User: The target is Trafficking protein particle complex subunit 4: MTINSIYILNKAGTLIYQNDFGNTEKLSHNSYIRLGSTFHSLHAIASNLSPVSGSSSGIEVIETEAFKLQCFQTHTGIKFYVIADPNHQQLEELLHGVYELYTDYVLKNPFYEIEMQIRCDLFDYKLNRLLGVRE
The starting design is an 89-residue minibinder: SPPRRLTGTPAQRRRWAEEDERDGRLLVRQLGIYRDFAFAYVRRKLKAALGDSAAGLREQRRIIANFERQIDAFDAAILAEFPRDVEAR

The two are predicted to dock like this:
Amino acid sequence: MTINSIYILNKAGTLIYQNDFGNTEKLSHNSYIRLGSTFHSLHAIASNLSPVSGSSSGIEVIETEAFKLQCFQTHTGIKFYVIADPNHQQLEELLHGVYELYTDYVLKNPFYEIEMQIRCDLFDYKLNRLLGVRE
Amino acid sequence: SPPRRLTGTPAQRRRWAEEDERDGRLLVRQLGIYRDFAFAYVRRKLKAALGDSAAGLREQRRIIANFERQIDAFDAAILAEFPRDVEAR
């Protein structure tokens, strides 16, 4: 079972973190930015079909049969999503762990500007250990 | 990533074009994943809102068909923005 990639988007849909794992083919940085903004737009279009106002939790967890893509959105509008093999079992737990790493090692860094690019080696290290990836 | 410049050498332009074609192929694949996610998301929301009655299922199918048309147009616009031009200068 393999995690293919992770994306983190700010409220505006700007890509603030991206990583590919294992044998996943790599894209140019600009292409990852395009993919992030595209996901943000598709998420917004799909969300408008459920015009629930007020009591939404702001957290969304979606799986499909063709692949597993699981998305988590914070109350501040930061989106985390992971793409994995269809047989991957524990994406919800994984995304919760990713969020904890984000809060503990990125947001608590006094030199980090909120909603900006994540450039933290410790976050990268902890994330790779969480995912069980050696790259 | 190599820089994208209008004044590159013929070899550089060819390399950039090959990278753009490779990225375009991978982008199309990833957009397919996003499309499948978007439809699964919409289906789940509509099922929750409209239920499994015959009338509810008819309405779900109608809305999904309209959503498909919107997504097809959106995907086409995204793909049209990918640079496939012969080198511009």
Where does it sit?

Model: The binder's first helix lies across the target's helical residues Leu35, Thr38, Phe39 and Leu42, reaching strand residues Ile62, Leu69 and Tyr81. Its second helix covers target Leu42 and Ile45. All structures and binding changes here are computed predictions, unconfirmed by measurement. Each step changes the parent, meaning the best binder so far.

User: What does phenylalanine in place of Arg44 do?

Model: Arg44, on the first helix, only grazes target Val61 and Ile62. Predicted affinity decreases sharply, and the variant cannot be placed reliably. This peripheral position may favor a charged side chain over a hydrophobic ring.

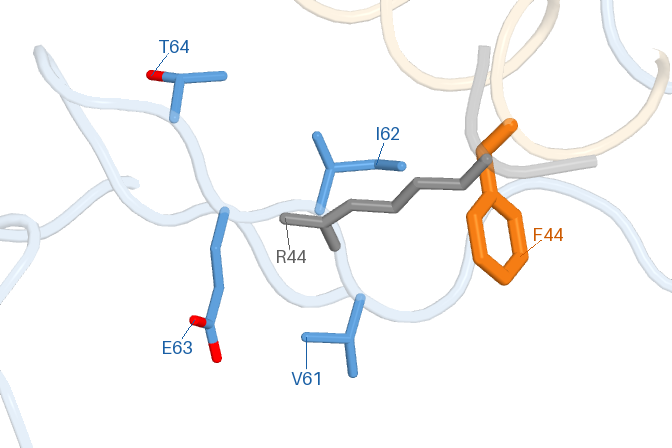
Phenylalanine (orange) in place of Arg44 (gray), with target Val61 and Ile62 (blue). Dashes in these pictures mark polar contacts in a single prediction; the text counts only contacts that most of the models share.

User: And glutamine in place of Arg4, with glycine in place of Val42?

Model: Arg4 sits in a loop without lasting target contact, while Val42, on the first helix, rests against target Ala46. Predicted binding is about the same, so the parent stays. Gly42 brushes target Leu49 and the binder shifts, with new packing on target Thr64 and Ile59 perhaps offsetting losses elsewhere.

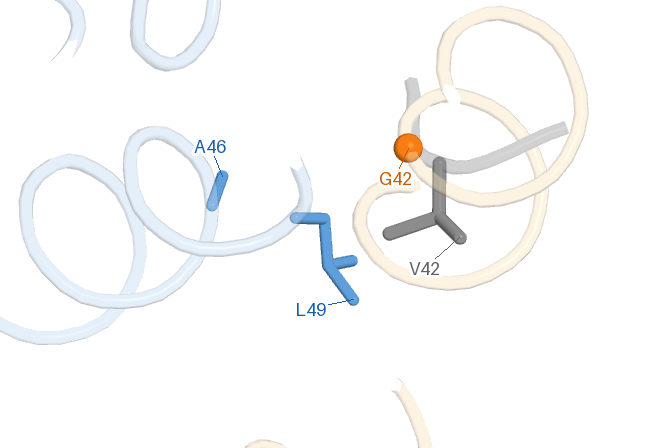
Glycine in place of Val42, with target Ala46 and Leu49.

User: What about phenylalanine in place of Tyr34 and alanine in place of Pro83?

Model: Tyr34, on the first helix, nestles among target Leu35, Thr38, Phe39, Leu42 and Tyr81, hydrogen bonding to Tyr81 and the Leu35 backbone. The binder's loop residue Pro83 has no consistent partner. The predicted effect is negative, and the bound arrangement is uncertain. Losing the tyrosine hydroxyl is a plausible cause, though neither change is isolated.

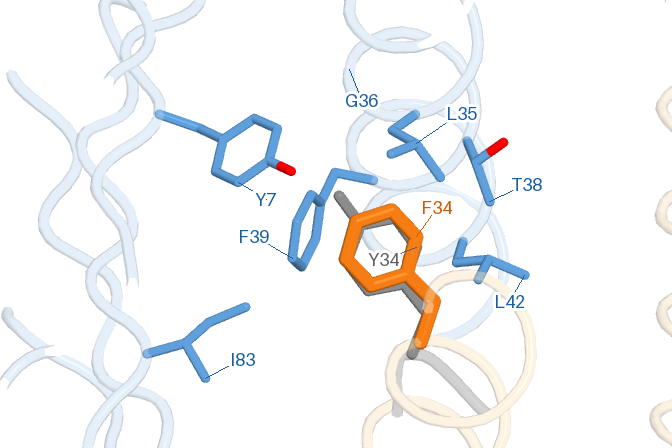
Phenylalanine in place of Tyr34, with target Leu35, Thr38, Phe39 and Leu42.

User: How does tryptophan in place of Arg44 fare?

Model: The arginine skims target Val61 and Ile62. Predicted binding is weaker, with no dependable placement. Tryptophan costs less than the smaller phenylalanine, so bulk alone seems an unlikely explanation.

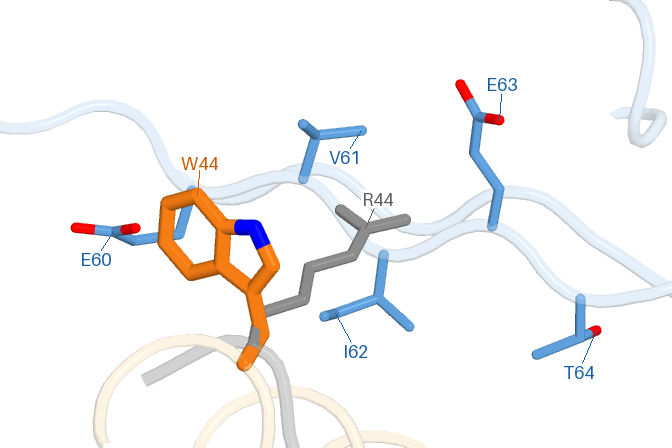
Tryptophan in place of Arg44, with target Val61, Ile62 and Glu63.

User: And serine in place of Tyr41?

Model: This first-helix tyrosine lies against target Ala46 and Glu60 and hydrogen bonds to Ser47 and Glu60. Predicted affinity is essentially unchanged, and the parent is retained. Serine still bonds to target Glu60, suggesting that a small polar group can stand in for the ring.

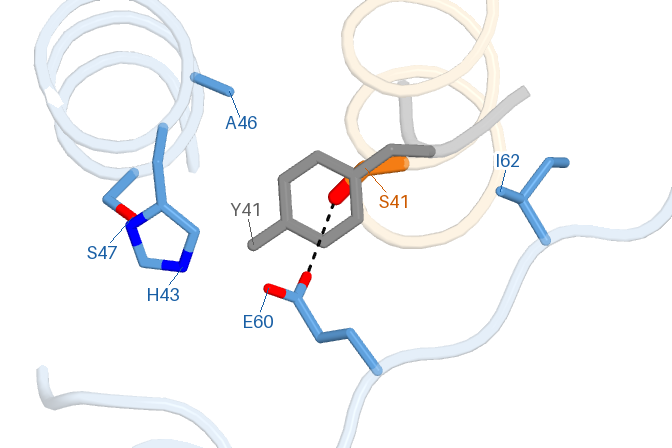
Serine in place of Tyr41, with target Ala46, Ser47 and Glu60.

User: What happens with tryptophan in place of Leu26?

Model: Leu26, on the first helix, leans on target Leu27. The predicted effect is strongly negative, and no clear binding mode emerges. The indole may be too bulky beside this target loop.

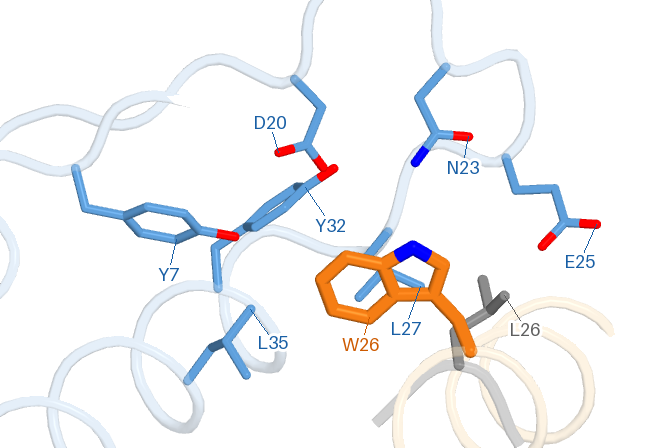
Tryptophan in place of Leu26, with target Glu25, Leu27 and Leu35.

User: And valine in place of Tyr34?

Model: The tyrosine spans from the target helix around Phe39 to Tyr81. Predicted binding is much weaker, with the binder's position unresolved. Valine probably cannot fill that space, and it lacks the hydroxyl and suits helices less well.

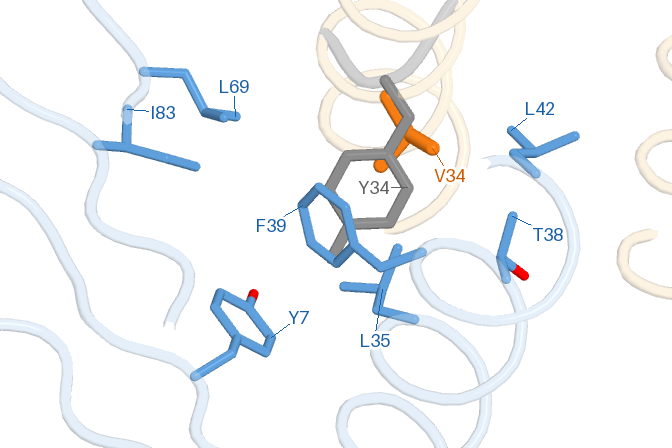
Valine in place of Tyr34, with target Leu35, Phe39 and Leu42.

User: What about aspartate in place of Gln30?

Model: Gln30, on the first helix, hydrogen bonds to target Tyr7 and touches Leu35. Predicted affinity decreases, and there is no trustworthy model of the complex. Aspartate is shorter and may bring a charge too near a hydrophobic surface.

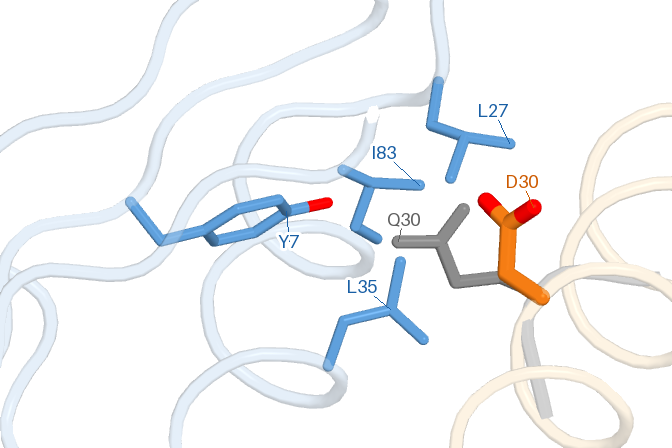
Aspartate in place of Gln30, with target Tyr7 and Leu35.

User: And arginine in place of the binder's Leu27?

Model: This first-helix leucine meets target Leu35. The predicted effect is neutral, so leucine stays. Arginine lies against target Ser31 and hydrogen bonds to it, possibly compensating for losses such as the bond from binder Asp23 to the target's Ser28 side chain.

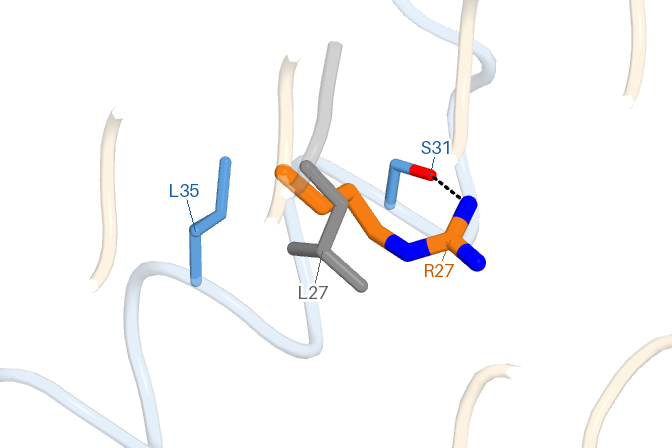
Arginine in place of binder Leu27, with target Ser31 and Leu35.

User: What does lysine in place of Arg44 do?

Model: Arg44 has only its glancing contact with target Val61 and Ile62. Predicted affinity increases, and this variant becomes the parent. Lysine touches the same residues just as lightly. Elsewhere, binder Tyr34 gains target Ile83 but loses Leu42 and the bond to the Leu35 backbone. Keeping the positive charge may matter, but the contacts do not explain lysine's advantage over arginine.

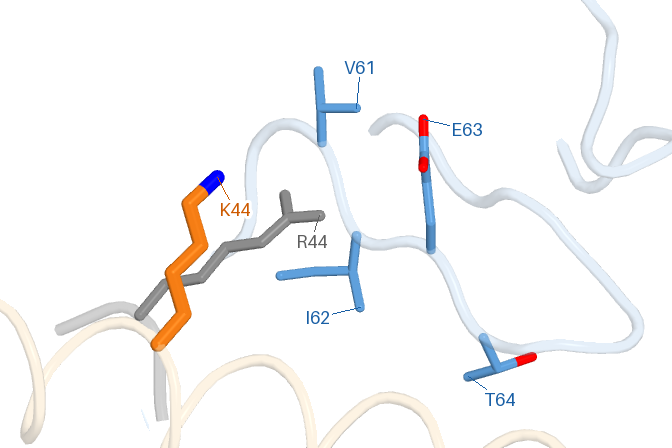
Lysine in place of Arg44, with target Val61 and Ile62.

User: And methionine in place of Gln30?

Model: In this parent, Gln30 rests on target Leu35. Predicted binding is far weaker. Methionine keeps that contact, but packing is lost elsewhere, including binder Tyr34 against target Ile83. Together with the aspartate result, this suggests a preference for a neutral, polar side chain.

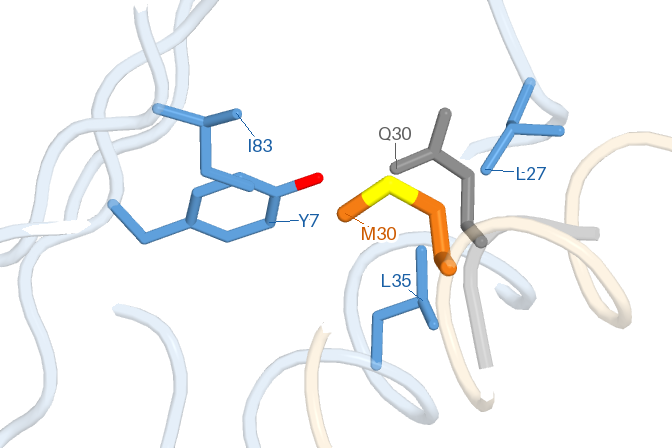
Methionine in place of Gln30, with target Tyr7, Leu35 and Ile83.

User: How about phenylalanine in place of Leu26, with glutamate in place of Ala38?

Model: On the first helix, Leu26 touches target Glu25 and Leu27, and Ala38 faces target Leu42. Predicted affinity decreases steeply, leaving no credible bound structure. The ring could crowd the target loop, or glutamate could bury a charge, and this step cannot separate the two.

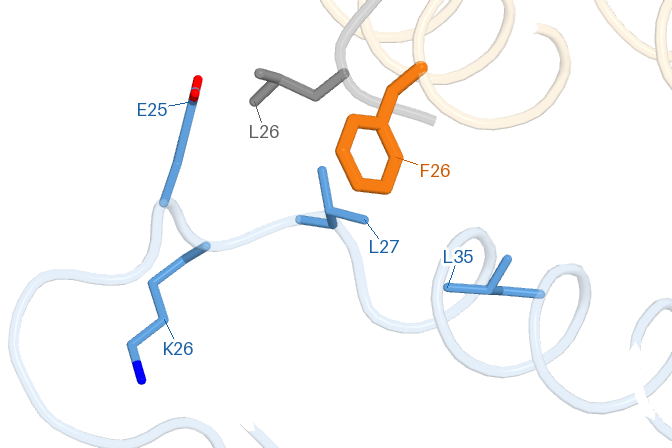
Phenylalanine in place of Leu26, with target Glu25 and Leu27.

User: And leucine in place of Lys44?

Model: Lys44 just reaches target Val61 and Ile62. There is a large negative predicted effect, and the binder's placement is doubtful. Every hydrophobic replacement here fares poorly, which suggests that positive charge or compatibility with water matters.

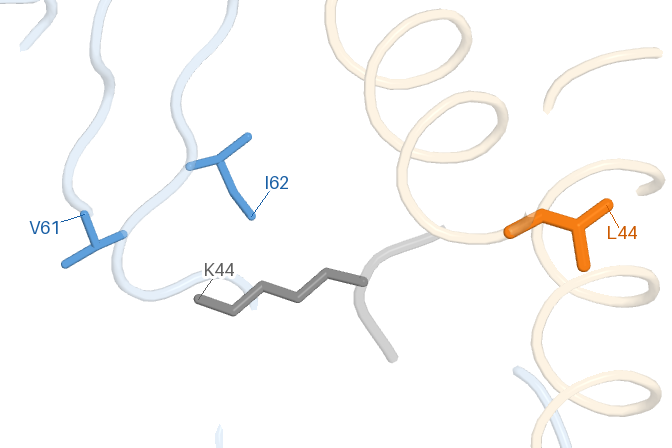
Leucine in place of Lys44, laid onto the parent's pose, with target Val61 and Ile62.

User: What about phenylalanine in place of Ala49?

Model: Ala49, late in the first helix, contacts target Val52. Predicted binding holds about level, and the change is not kept. Phenylalanine meets the same valine, so its extra surface apparently adds little.

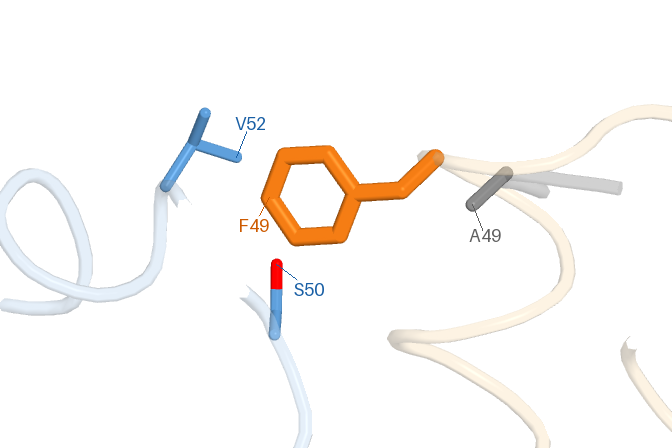
Phenylalanine in place of Ala49, with target Ser50 and Val52.

User: And arginine in place of Phe37?

Model: Phe37 extends from the first helix into a patch including target Ile62, Phe67, Leu69 and Ile83. Predicted affinity decreases greatly, with no well-defined complex. This largely hydrophobic patch probably accommodates a charge poorly.

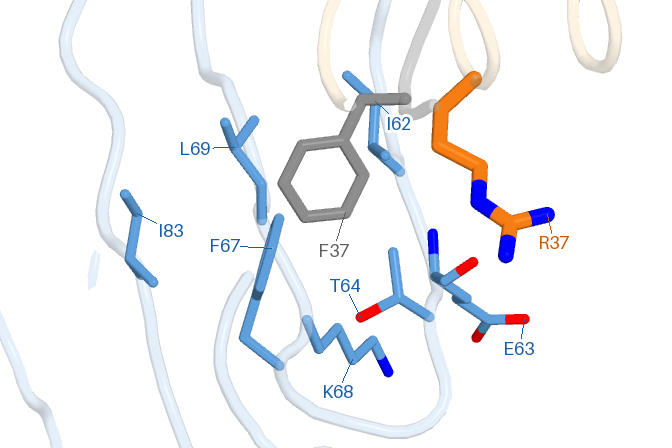
Arginine in place of Phe37, with target Ile62, Phe67, Leu69 and Ile83.

User: What happens with leucine in place of Phe74 and aspartate in place of Glu81?

Model: Both are on the second helix, where Phe74 covers target Thr38 and Ser41, and Glu81 grazes target Arg34. The predicted effect is positive, and both changes join Lys44 in the parent. Leu74 settles against target Ser41 and Leu42, Asp81 makes a backbone hydrogen bond with target Arg34, and binder Ile78 gains target Thr38. The smaller side chains may seat this helix better, though neither can be credited alone.

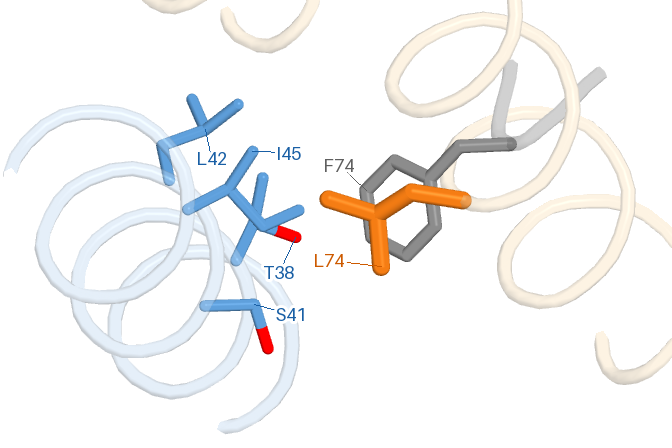
Leucine in place of Phe74, with target Thr38, Ser41 and Leu42.

User: And methionine in place of Leu31?

Model: Leu31, on the first helix, presses against target Leu35 and Thr38. Predicted binding is stronger, so the change is carried forward. Methionine touches those residues only lightly, while binder Leu27 and Ile78 gain target Arg34, with Ile78 leaving target Thr38. Its flexibility may let neighbors resettle, since its own contacts do not explain the gain.

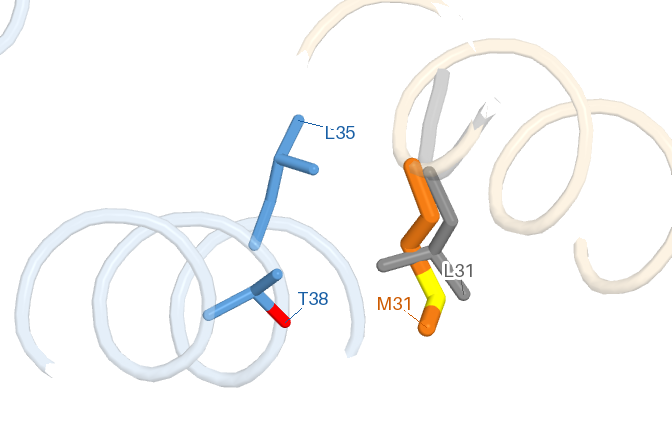
Methionine in place of Leu31, with target Leu35 and Thr38.

User: Which design is best overall?

Model: The one carrying Met31, Lys44, Leu74 and Asp81, whose predicted binding is much stronger than the starting design's: SPPRRLTGTPAQRRRWAEEDERDGRLLVRQMGIYRDFAFAYVRKKLKAALGDSAAGLREQRRIIANFERQIDALDAAILADFPRDVEAR

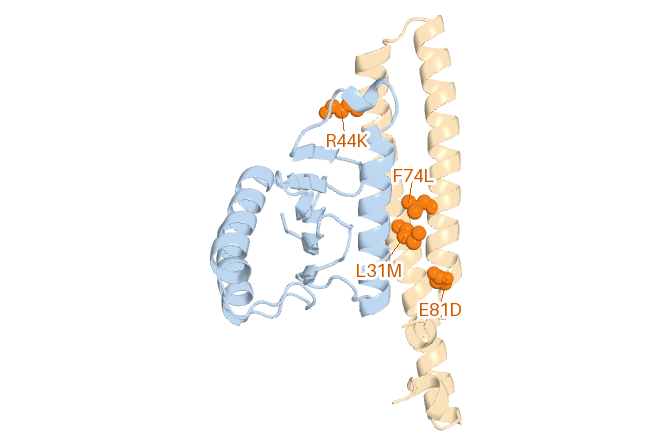
The final complex, with the target pale blue, the binder pale orange and side chains that differ from the start as orange spheres.

User: What does this target want from a binder?

Model: The predictions favor an aromatic core on the first helix, with Tyr34 packing around target Phe39 and bonding to Tyr81, and Phe37 covering target Ile62, Phe67 and Leu69. On the second helix, hydrophobic Phe67, Ile71 and Leu74 cover the target surface around Leu42 and Ile45. At the rim, binder Asp23 hydrogen bonds to target Ser28 and Ser31, and binder Arg29 pairs with target Glu25, though no step tests these polar links.

Around that core, the predictions favor leucine at binder position 26, neutral polar glutamine at 30, flexible methionine at 31, lysine at 44, and Leu74 together with Asp81. Positions 4, 27, 41, 42 and 49 tolerate the changes tried. The predictions argue against hydrophobic residues at 44, a large ring at 26, aspartate or methionine at 30, a small branched residue at 34, and arginine at 37.